# Side-chain substitutions in a minibinder for the MPN domain of AM1_4368

The target is the MPN domain of the UPF0758 protein AM1_4368 from Acaryochloris marina.

Target sequence: VIDDPAVAAAALAGELMWQSQERFAVLLLDVKHRLLGTQVVSIGTATETLAHPRDIFREIIRKGATRAIVAHNHPSGQTDPSPEDLELTQQLLSGAQILGLPLLDHLILGNGDFTSLRQTTSL

Starting binder sequence: SIIEILKKIAEALRKEVEKLGDPDVKKLAEAFKDYAKAREEFEKNRDSKKAKEAQEKVEKARENYIKELEKLAKKPEILDRLADVMKDNFN

Predicted complex (target, then binder):
């Protein structure tokens, strides 16, 4: 059961921490917050089109999940959100409200640490 | 608006019922329509004494729609088609 941002970050550490490229991933959960799986949705150089909300929600629905946490890493190791990260988070929250598929958090992973946007912003 | 988007998705799902012929897809489309309707009713009543009752109806309709979606978890080809419908009508 994923009930703490640290547990979620630990589940994604192998995919996202210490990576030389930015990766965006989704942690797929059921209604009881049990882990159904993880899915990396983009890998590559940072561009505005690497992680599009439509593609993220497509993966959530395609995999039969009903709750999600999204995460990405900063290869620099810094976990502070960029303005672009905050914009994407707002777009994802808007889509989550539309579809009734709760987005529980957005995590930014560094190299051994993370920031939870739910805990550190007014999301 | 969110209500207009919800109505577009509900209509697109209704059309997919005719193409797919799957009873579980029909139940999902009906449940999503009820969810969209409950969301619309909540917006009409959000500043009234009936707002709490309307919110409870939204939560119940959401739970029902999500239950129908979970029934399709083992039908990946149907889920892929439904995901495309929702993605195409998201904006």
């Amino acid at each position: 059961v994923i009930d703490d941002p640290a547990v979620a970050a630990a589940a994604l550490a192998g995919e996202l921490m210490w990576q030389s490229q930015e990766r965006f991933a989704v942690l797929l959960l059921d209604v009881k917050h049990r882990l159904l799986g993880t899915q990396v949705v983009s890998i590559g150089t940072a561009t505005e089109t690497l992680a599009h909300p439509r593609d993220i929600f497509r993966e959530i629905i395609r995999k039969g999940a009903t709750r999600a946490i999204v995460a990405h890493n900063h290869p620099s190791g810094q976990t502070d959100p960029s303005p672009e990260d905050l914009e994407l988070t707002q777009q994802l929250l808007s889509g989550a409200q539309i579809l009734g598929l709760p987005l529980l958090d957005h995590l930014i992973l560094g190299n051994g640490d993370f920031t939870s946007l739910r805990q550190t912003t007014s999301l | 608006s969110i209500i207009e988007i919800l109505k577009k998705i509900a209509e697109a799902l209704r059309k997919e019922v005719e193409k797919l012929g799957d009873p579980d897809v029909k139940k999902l489309a009906e449940a999503f329509k009820d969810y969209a309707k409950a969301r619309e009713e909540f917006e009409k009543n959000r500043d009234s004494k009936k707002a709490k009752e309307a919110q409870e109806k939204v939560e119940k309709a959401r739970e029902n729609y999500i239950k129908e979606l979970e029934k399709l978890a083992k039908k990946p080809e149907i889920l892929d088609r439904l995901a495309d419908v929702m993605k195409d009508n998201f904006n």

All structures here, and all verdicts on how a change affects binding, are computed rather than measured.

## 1. Y to R at position 65

Changing Y to R at position 65, in the binder's third helix, makes the design far less likely to bind, by the model. Y65 rests against target L99 and hydrogen bonds to its backbone. With arginine, the binder cannot be placed reliably on the target, so there are no new contacts to compare. A flexible, charged chain is probably a poor substitute for an aromatic ring beside a leucine. The starting design remains the template, the best design so far and the basis for the next variant.

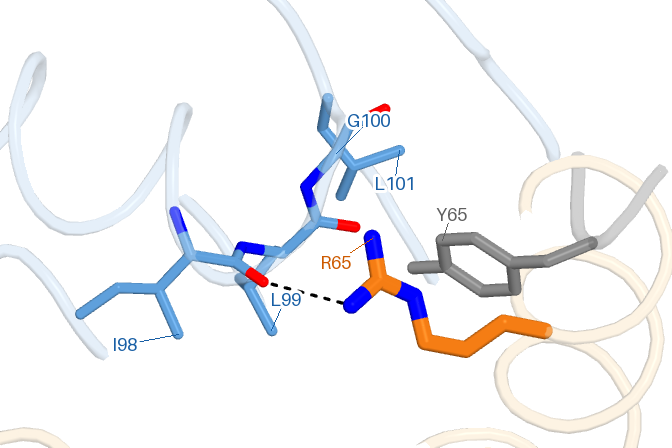
Y to R at position 65, with the old side chain in gray, the new one in orange, and target I98, L99, G100 and L101 in blue. Here and below, any dashes link polar atoms that lie close in one sampled model; some don't hold up in repeat predictions, and the text doesn't count them.

## 2. R to K at position 39

Predicted binding is improved by R to K at position 39, in the second helix. Both side chains are positive, and both hydrogen bond to the backbone of target Q97. The difference appears one turn away, where binder Y35 gains contact with target L99 and a hydrogen bond to the backbone of target G100. The slimmer lysine may leave the tyrosine room to settle. This variant becomes the template.

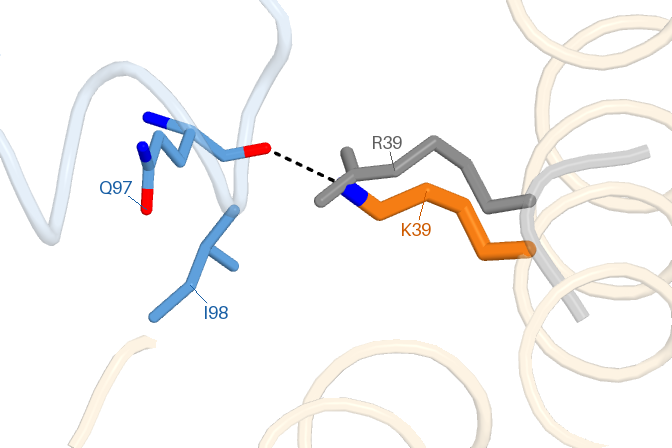
R to K at position 39, shown with target Q97 and I98.

## 3. I to L at position 9

The variant with I to L at position 9, in the first helix, ranks worse. Either residue only grazes target L99, so the direct contact does not explain the result. Elsewhere, binder K39 loses its hydrogen bond to the backbone of target Q97, and binder E70 loses its bond to target T66. Moving the side chain's branch point may shift how the binder's helices sit together. I9 is kept.

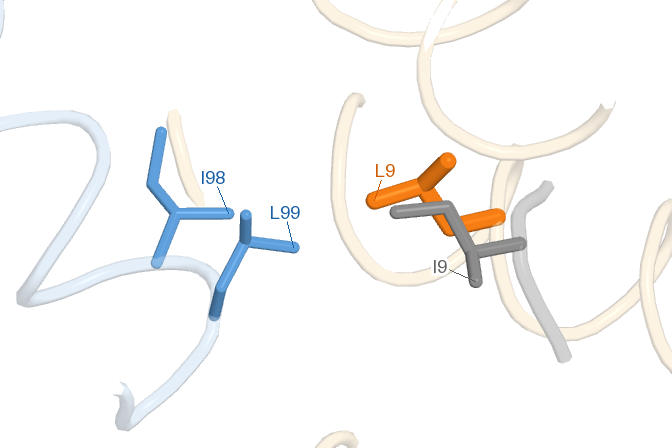
I to L at position 9, with target I98 and L99.

## 4. K to V at position 87

With K to V at position 87, in the fourth helix, predicted affinity increases. The lysine lies along target R54 and R58 and forms a salt bridge with target D55, but its positive charge is also close to that of R58. Valine gives up the bridge, still touches both arginines and adds target F57, while binder L79 picks up target I61.

A compact nonpolar group seems to suit this site because it meets the aromatic ring without repelling the arginine. A salt bridge has to be weighed together with the charges around it. V87 joins K39 in the template.

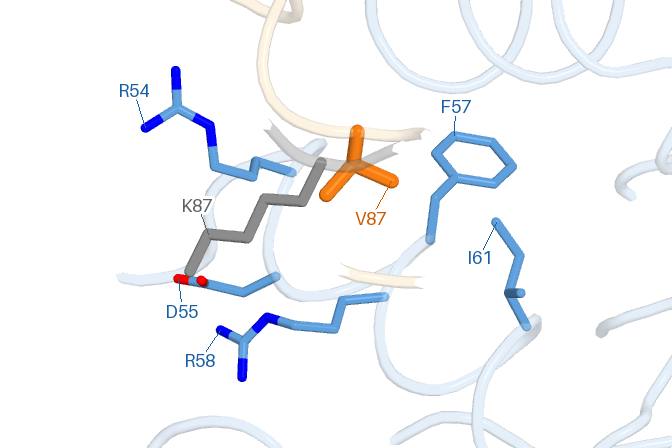
K to V at position 87, among target R54, D55, F57, R58 and I61.

## 5. I to N at position 66

The substitution I to N at position 66, in the third helix, comes out ahead in the prediction. Isoleucine sits against target T66 and L101. Asparagine keeps the T66 contact, leaves L101, and hydrogen bonds to target R67 and the backbone of target G100. Its amide can both donate and accept hydrogen bonds, which plausibly satisfies polar groups that isoleucine cannot.

The surroundings adjust too. Binder Y35 and Y65 now lean on target G100, and binder L69 on target T66. In exchange, binder R62 loses its hydrogen bond to the G100 backbone, and binder L79 and F90 part from target I61 and R54, respectively. N66 is carried forward.

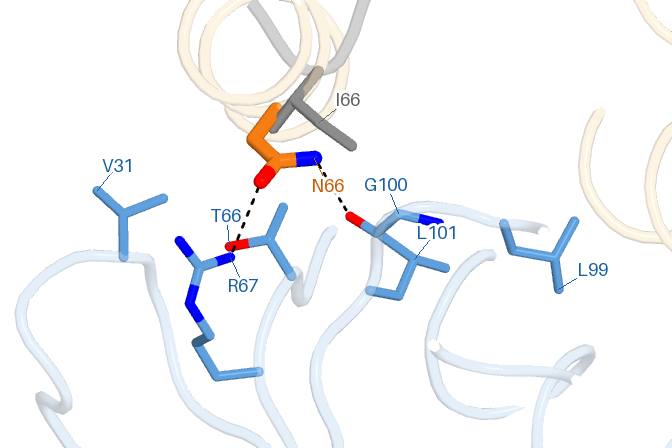
I to N at position 66, with target residues including T66, R67, G100 and L101.

## 6. R to F at position 62

Predicted binding is sharply reduced by R to F at position 62, in the third helix. Binder R62 touches target G100 and sits near target R67, a like charge. Phenylalanine removes that pairing and contacts target R67, G100 and P102. However, binder Y35 loses its contact with target L99 and its hydrogen bonds to the backbone of target I98 and G100. The rigid ring may gain its local contacts at the cost of unseating the tyrosine. The template keeps its arginine.

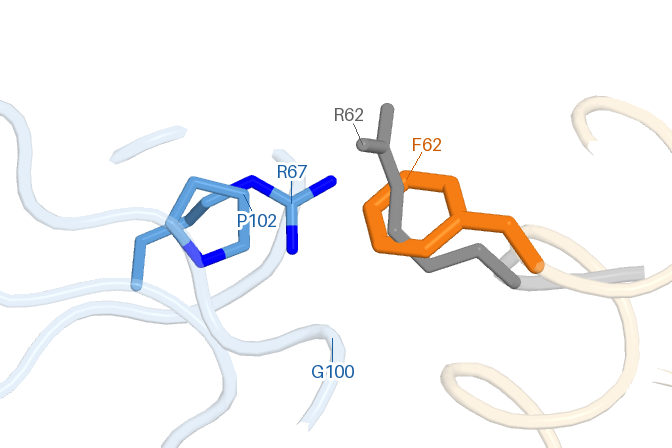
R to F at binder position 62, with target R67, G100 and P102.

## 7. D to I at position 84

Changing D to I at position 84, in the fourth helix, leaves predicted binding essentially unchanged. Aspartate forms a salt bridge with target R58, whereas isoleucine hardly reaches that residue. The bridge apparently contributes little, as often happens when water competes for charged groups. D84 stays.

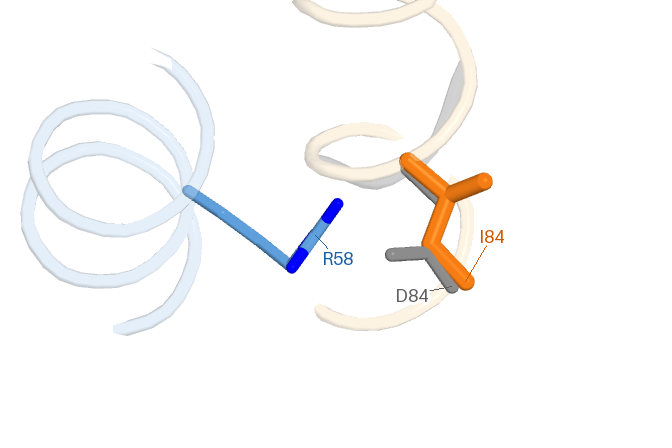
D to I at position 84, shown with target R58.

## 8. I to V at position 5

The variant with I to V at position 5, in the first helix, ranks about level with the template. Isoleucine rests on target I98, and valine, a carbon smaller, only brushes it. Binder I2 and L6 also cover I98, which may make the loss easy to absorb. The substitution is not adopted.

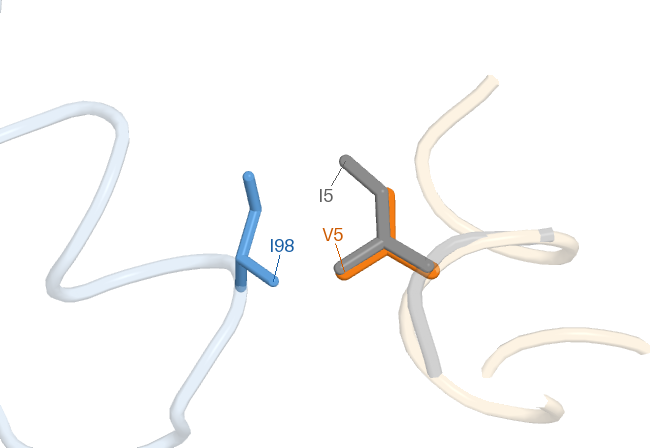
I to V at position 5, shown with target I98.

## 9. Y to G at position 35

Predicted affinity decreases with Y to G at position 35, in the second helix. Tyrosine lies over target L99 and G100 and hydrogen bonds to the target backbone at Q97, I98 and G100. Glycine makes no lasting contact. Binder M86 gains target L99, while binder E70 loses touch with target D30. The likely cost is the missing ring surface, and glycine may also loosen the helix. Y35 is retained.

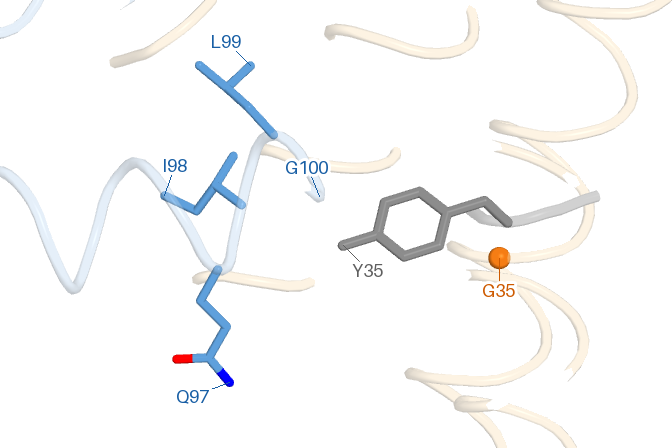
Y to G at position 35, with target Q97, I98, L99 and G100.

## 10. D to Q at position 80

With D to Q at position 80, in the fourth helix, the design is about as likely to bind, by the model. Aspartate forms a salt bridge with target R62. Glutamine lies against the same arginine and hydrogen bonds to it, and the binder's own R62 gains contact with target P102. A neutral polar partner appears to serve as well as a charged one. The template keeps D80.

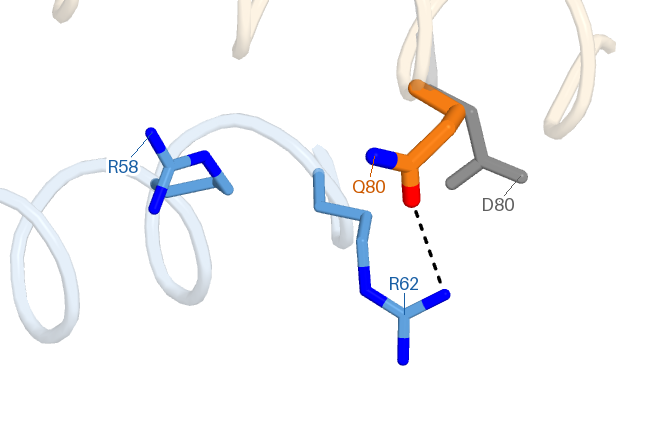
D to Q at position 80, with target R58 and R62.

## 11. M to V at position 86

The prediction scarcely moves for M to V at position 86, in the fourth helix. Both residues contact target I61, and binder L69 gains a contact with target G64. A short hydrophobic side chain seems sufficient to meet I61. With no clear gain, M86 remains.

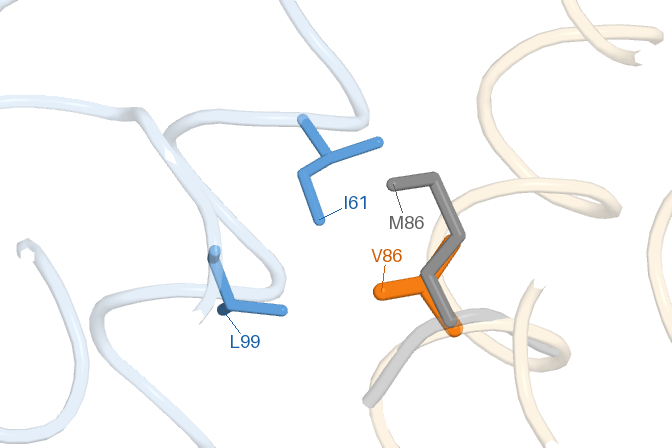
M to V at position 86, with target I61 and L99.

## 12. L to W at position 79

The substitution L to W at position 79, in the fourth helix, comes out far behind in the prediction. Leucine fits against target R62 and K63. Tryptophan instead spreads across target I61, R62 and G64, and binder L69 loses contact with target T66. The bulky ring may wedge the neighbouring helix away from the target. L79 is kept.

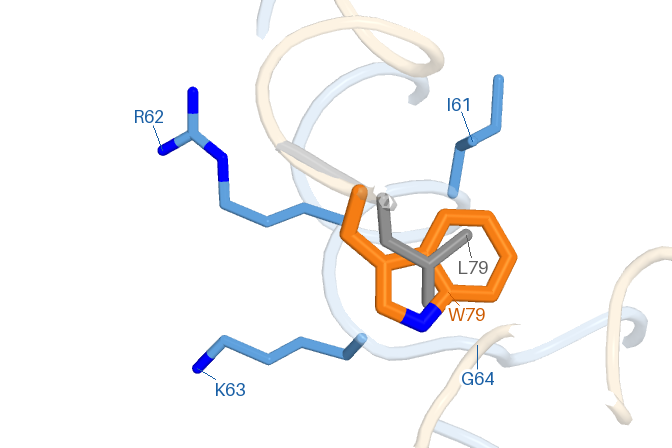
L to W at position 79, with target I61, R62, K63 and G64.

## 13. Y to W at position 35

Predicted binding is about the same after Y to W at position 35. Tryptophan still covers target L99 and G100 but makes none of the tyrosine's backbone hydrogen bonds, and binder I2 slips off target I98. Set beside the glycine variant, this suggests that the aromatic surface matters more than the hydrogen bonds, or that a larger ring can make up for them. The template retains tyrosine.

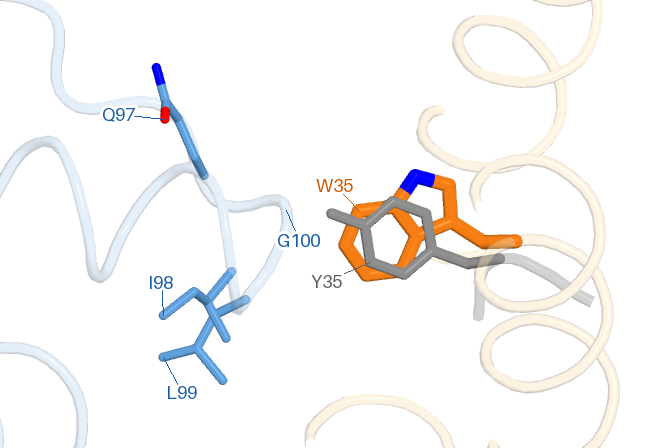
Y to W at position 35, with target Q97, I98, L99 and G100.

## 14. N to S at position 66

The variant with N to S at position 66 ranks worse. Serine preserves the contact with target T66 and the hydrogen bond to target R67, but lacks the bond to the backbone of target G100, presumably because it is too short. Isoleucine also lacks that bond and also trails asparagine, so reaching this backbone looks more important than polarity alone. N66 stays.

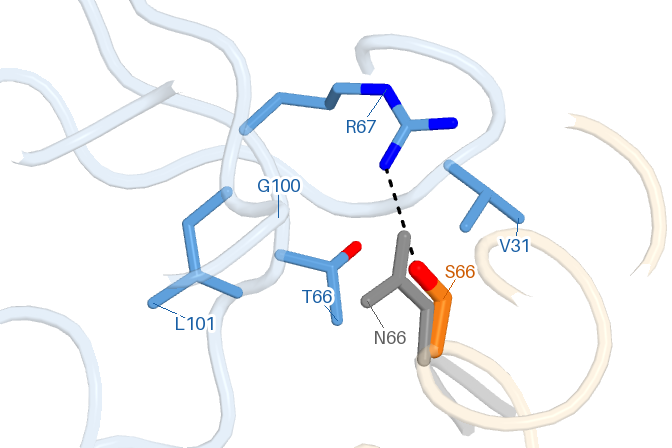
N to S at position 66, with target V31, T66, R67, G100 and L101.

## 15. I to V at position 2

Predicted affinity holds roughly steady with I to V at position 2, in the first helix. Both side chains sit against target I98, so isoleucine's extra carbon appears dispensable. The template is left as it is.

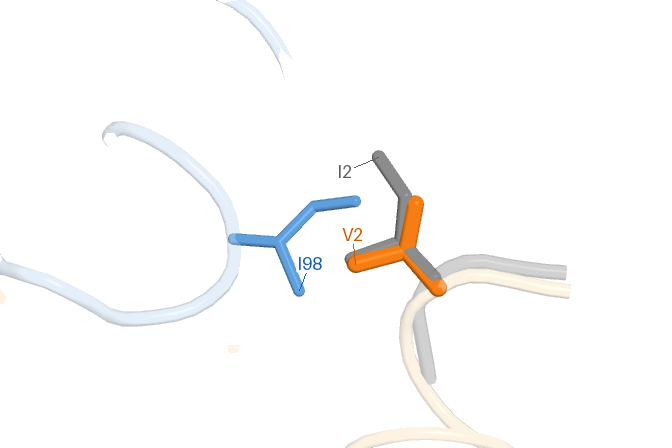
I to V at position 2, shown with target I98.

## 16. D to Q at position 84

Changing D to Q at position 84 gives a variant that ranks alongside the template. The salt bridge with target R58 gives way to a glancing contact, as it does with isoleucine. A polar and a nonpolar replacement behave alike, which supports the inference that this bridge is optional. D84 is retained.

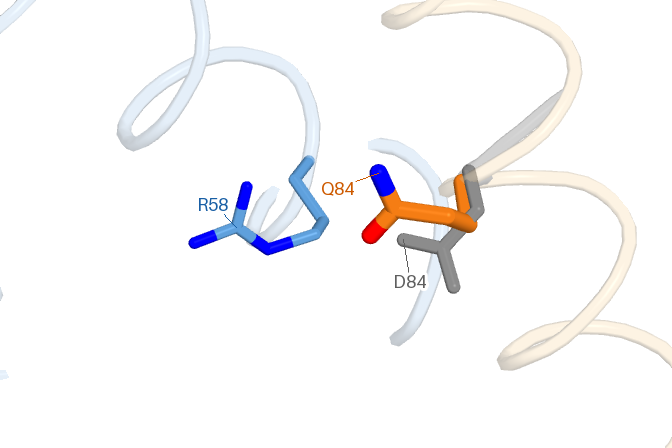
D to Q at position 84, shown with target R58.

## The final design and what the target wants

The best design overall combines R to K at position 39, I to N at position 66 and K to V at position 87. It ranks far better than the start, and its interface is predicted with confidence.

Final binder sequence: SIIEILKKIAEALRKEVEKLGDPDVKKLAEAFKDYAKAKEEFEKNRDSKKAKEAQEKVEKARENYNKELEKLAKKPEILDRLADVMVDNFN

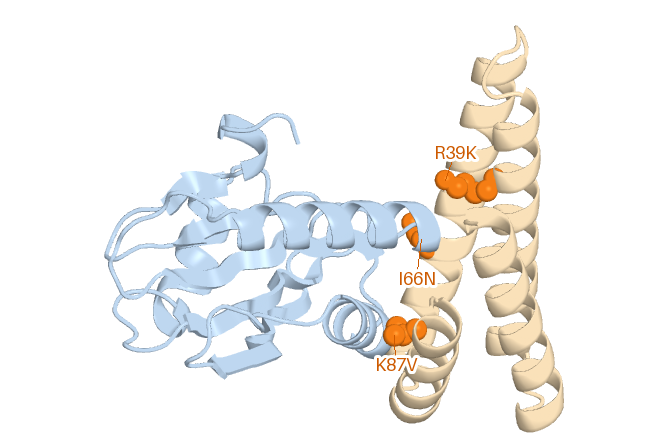
The whole final complex, with the target in pale blue, the binder in pale orange and the side chains that differ from the start as orange spheres.

The predictions favor a binder that covers the target's Q97 to G100 segment and bonds to its backbone. That means an aromatic ring at binder position 35, tyrosine rather than arginine at 65, and asparagine at 66, which links target G100 and R67. Lysine is preferred to arginine at 39, perhaps indirectly, since it is not among the final contacts.

Along the target helix spanning R54 to K63, the predictions favor modest nonpolar side chains on the binder: leucine at 79, methionine or valine at 86, and valine rather than lysine at 87. The salt bridges from binder positions 80 and 84 can each be given up. Binder I2, I5, L6 and F90 form a hydrophobic cover for target I98, with valine tolerated at 2 or 5 and the other two positions untested.

The substitutions to avoid, by the model, are above all arginine at 65, phenylalanine at 62 and tryptophan at 79, followed by leucine at 9, glycine at 35 and serine at 66. Several of these keep or add local contacts while others disappear elsewhere, so a side chain is best judged by its effect on the whole interface.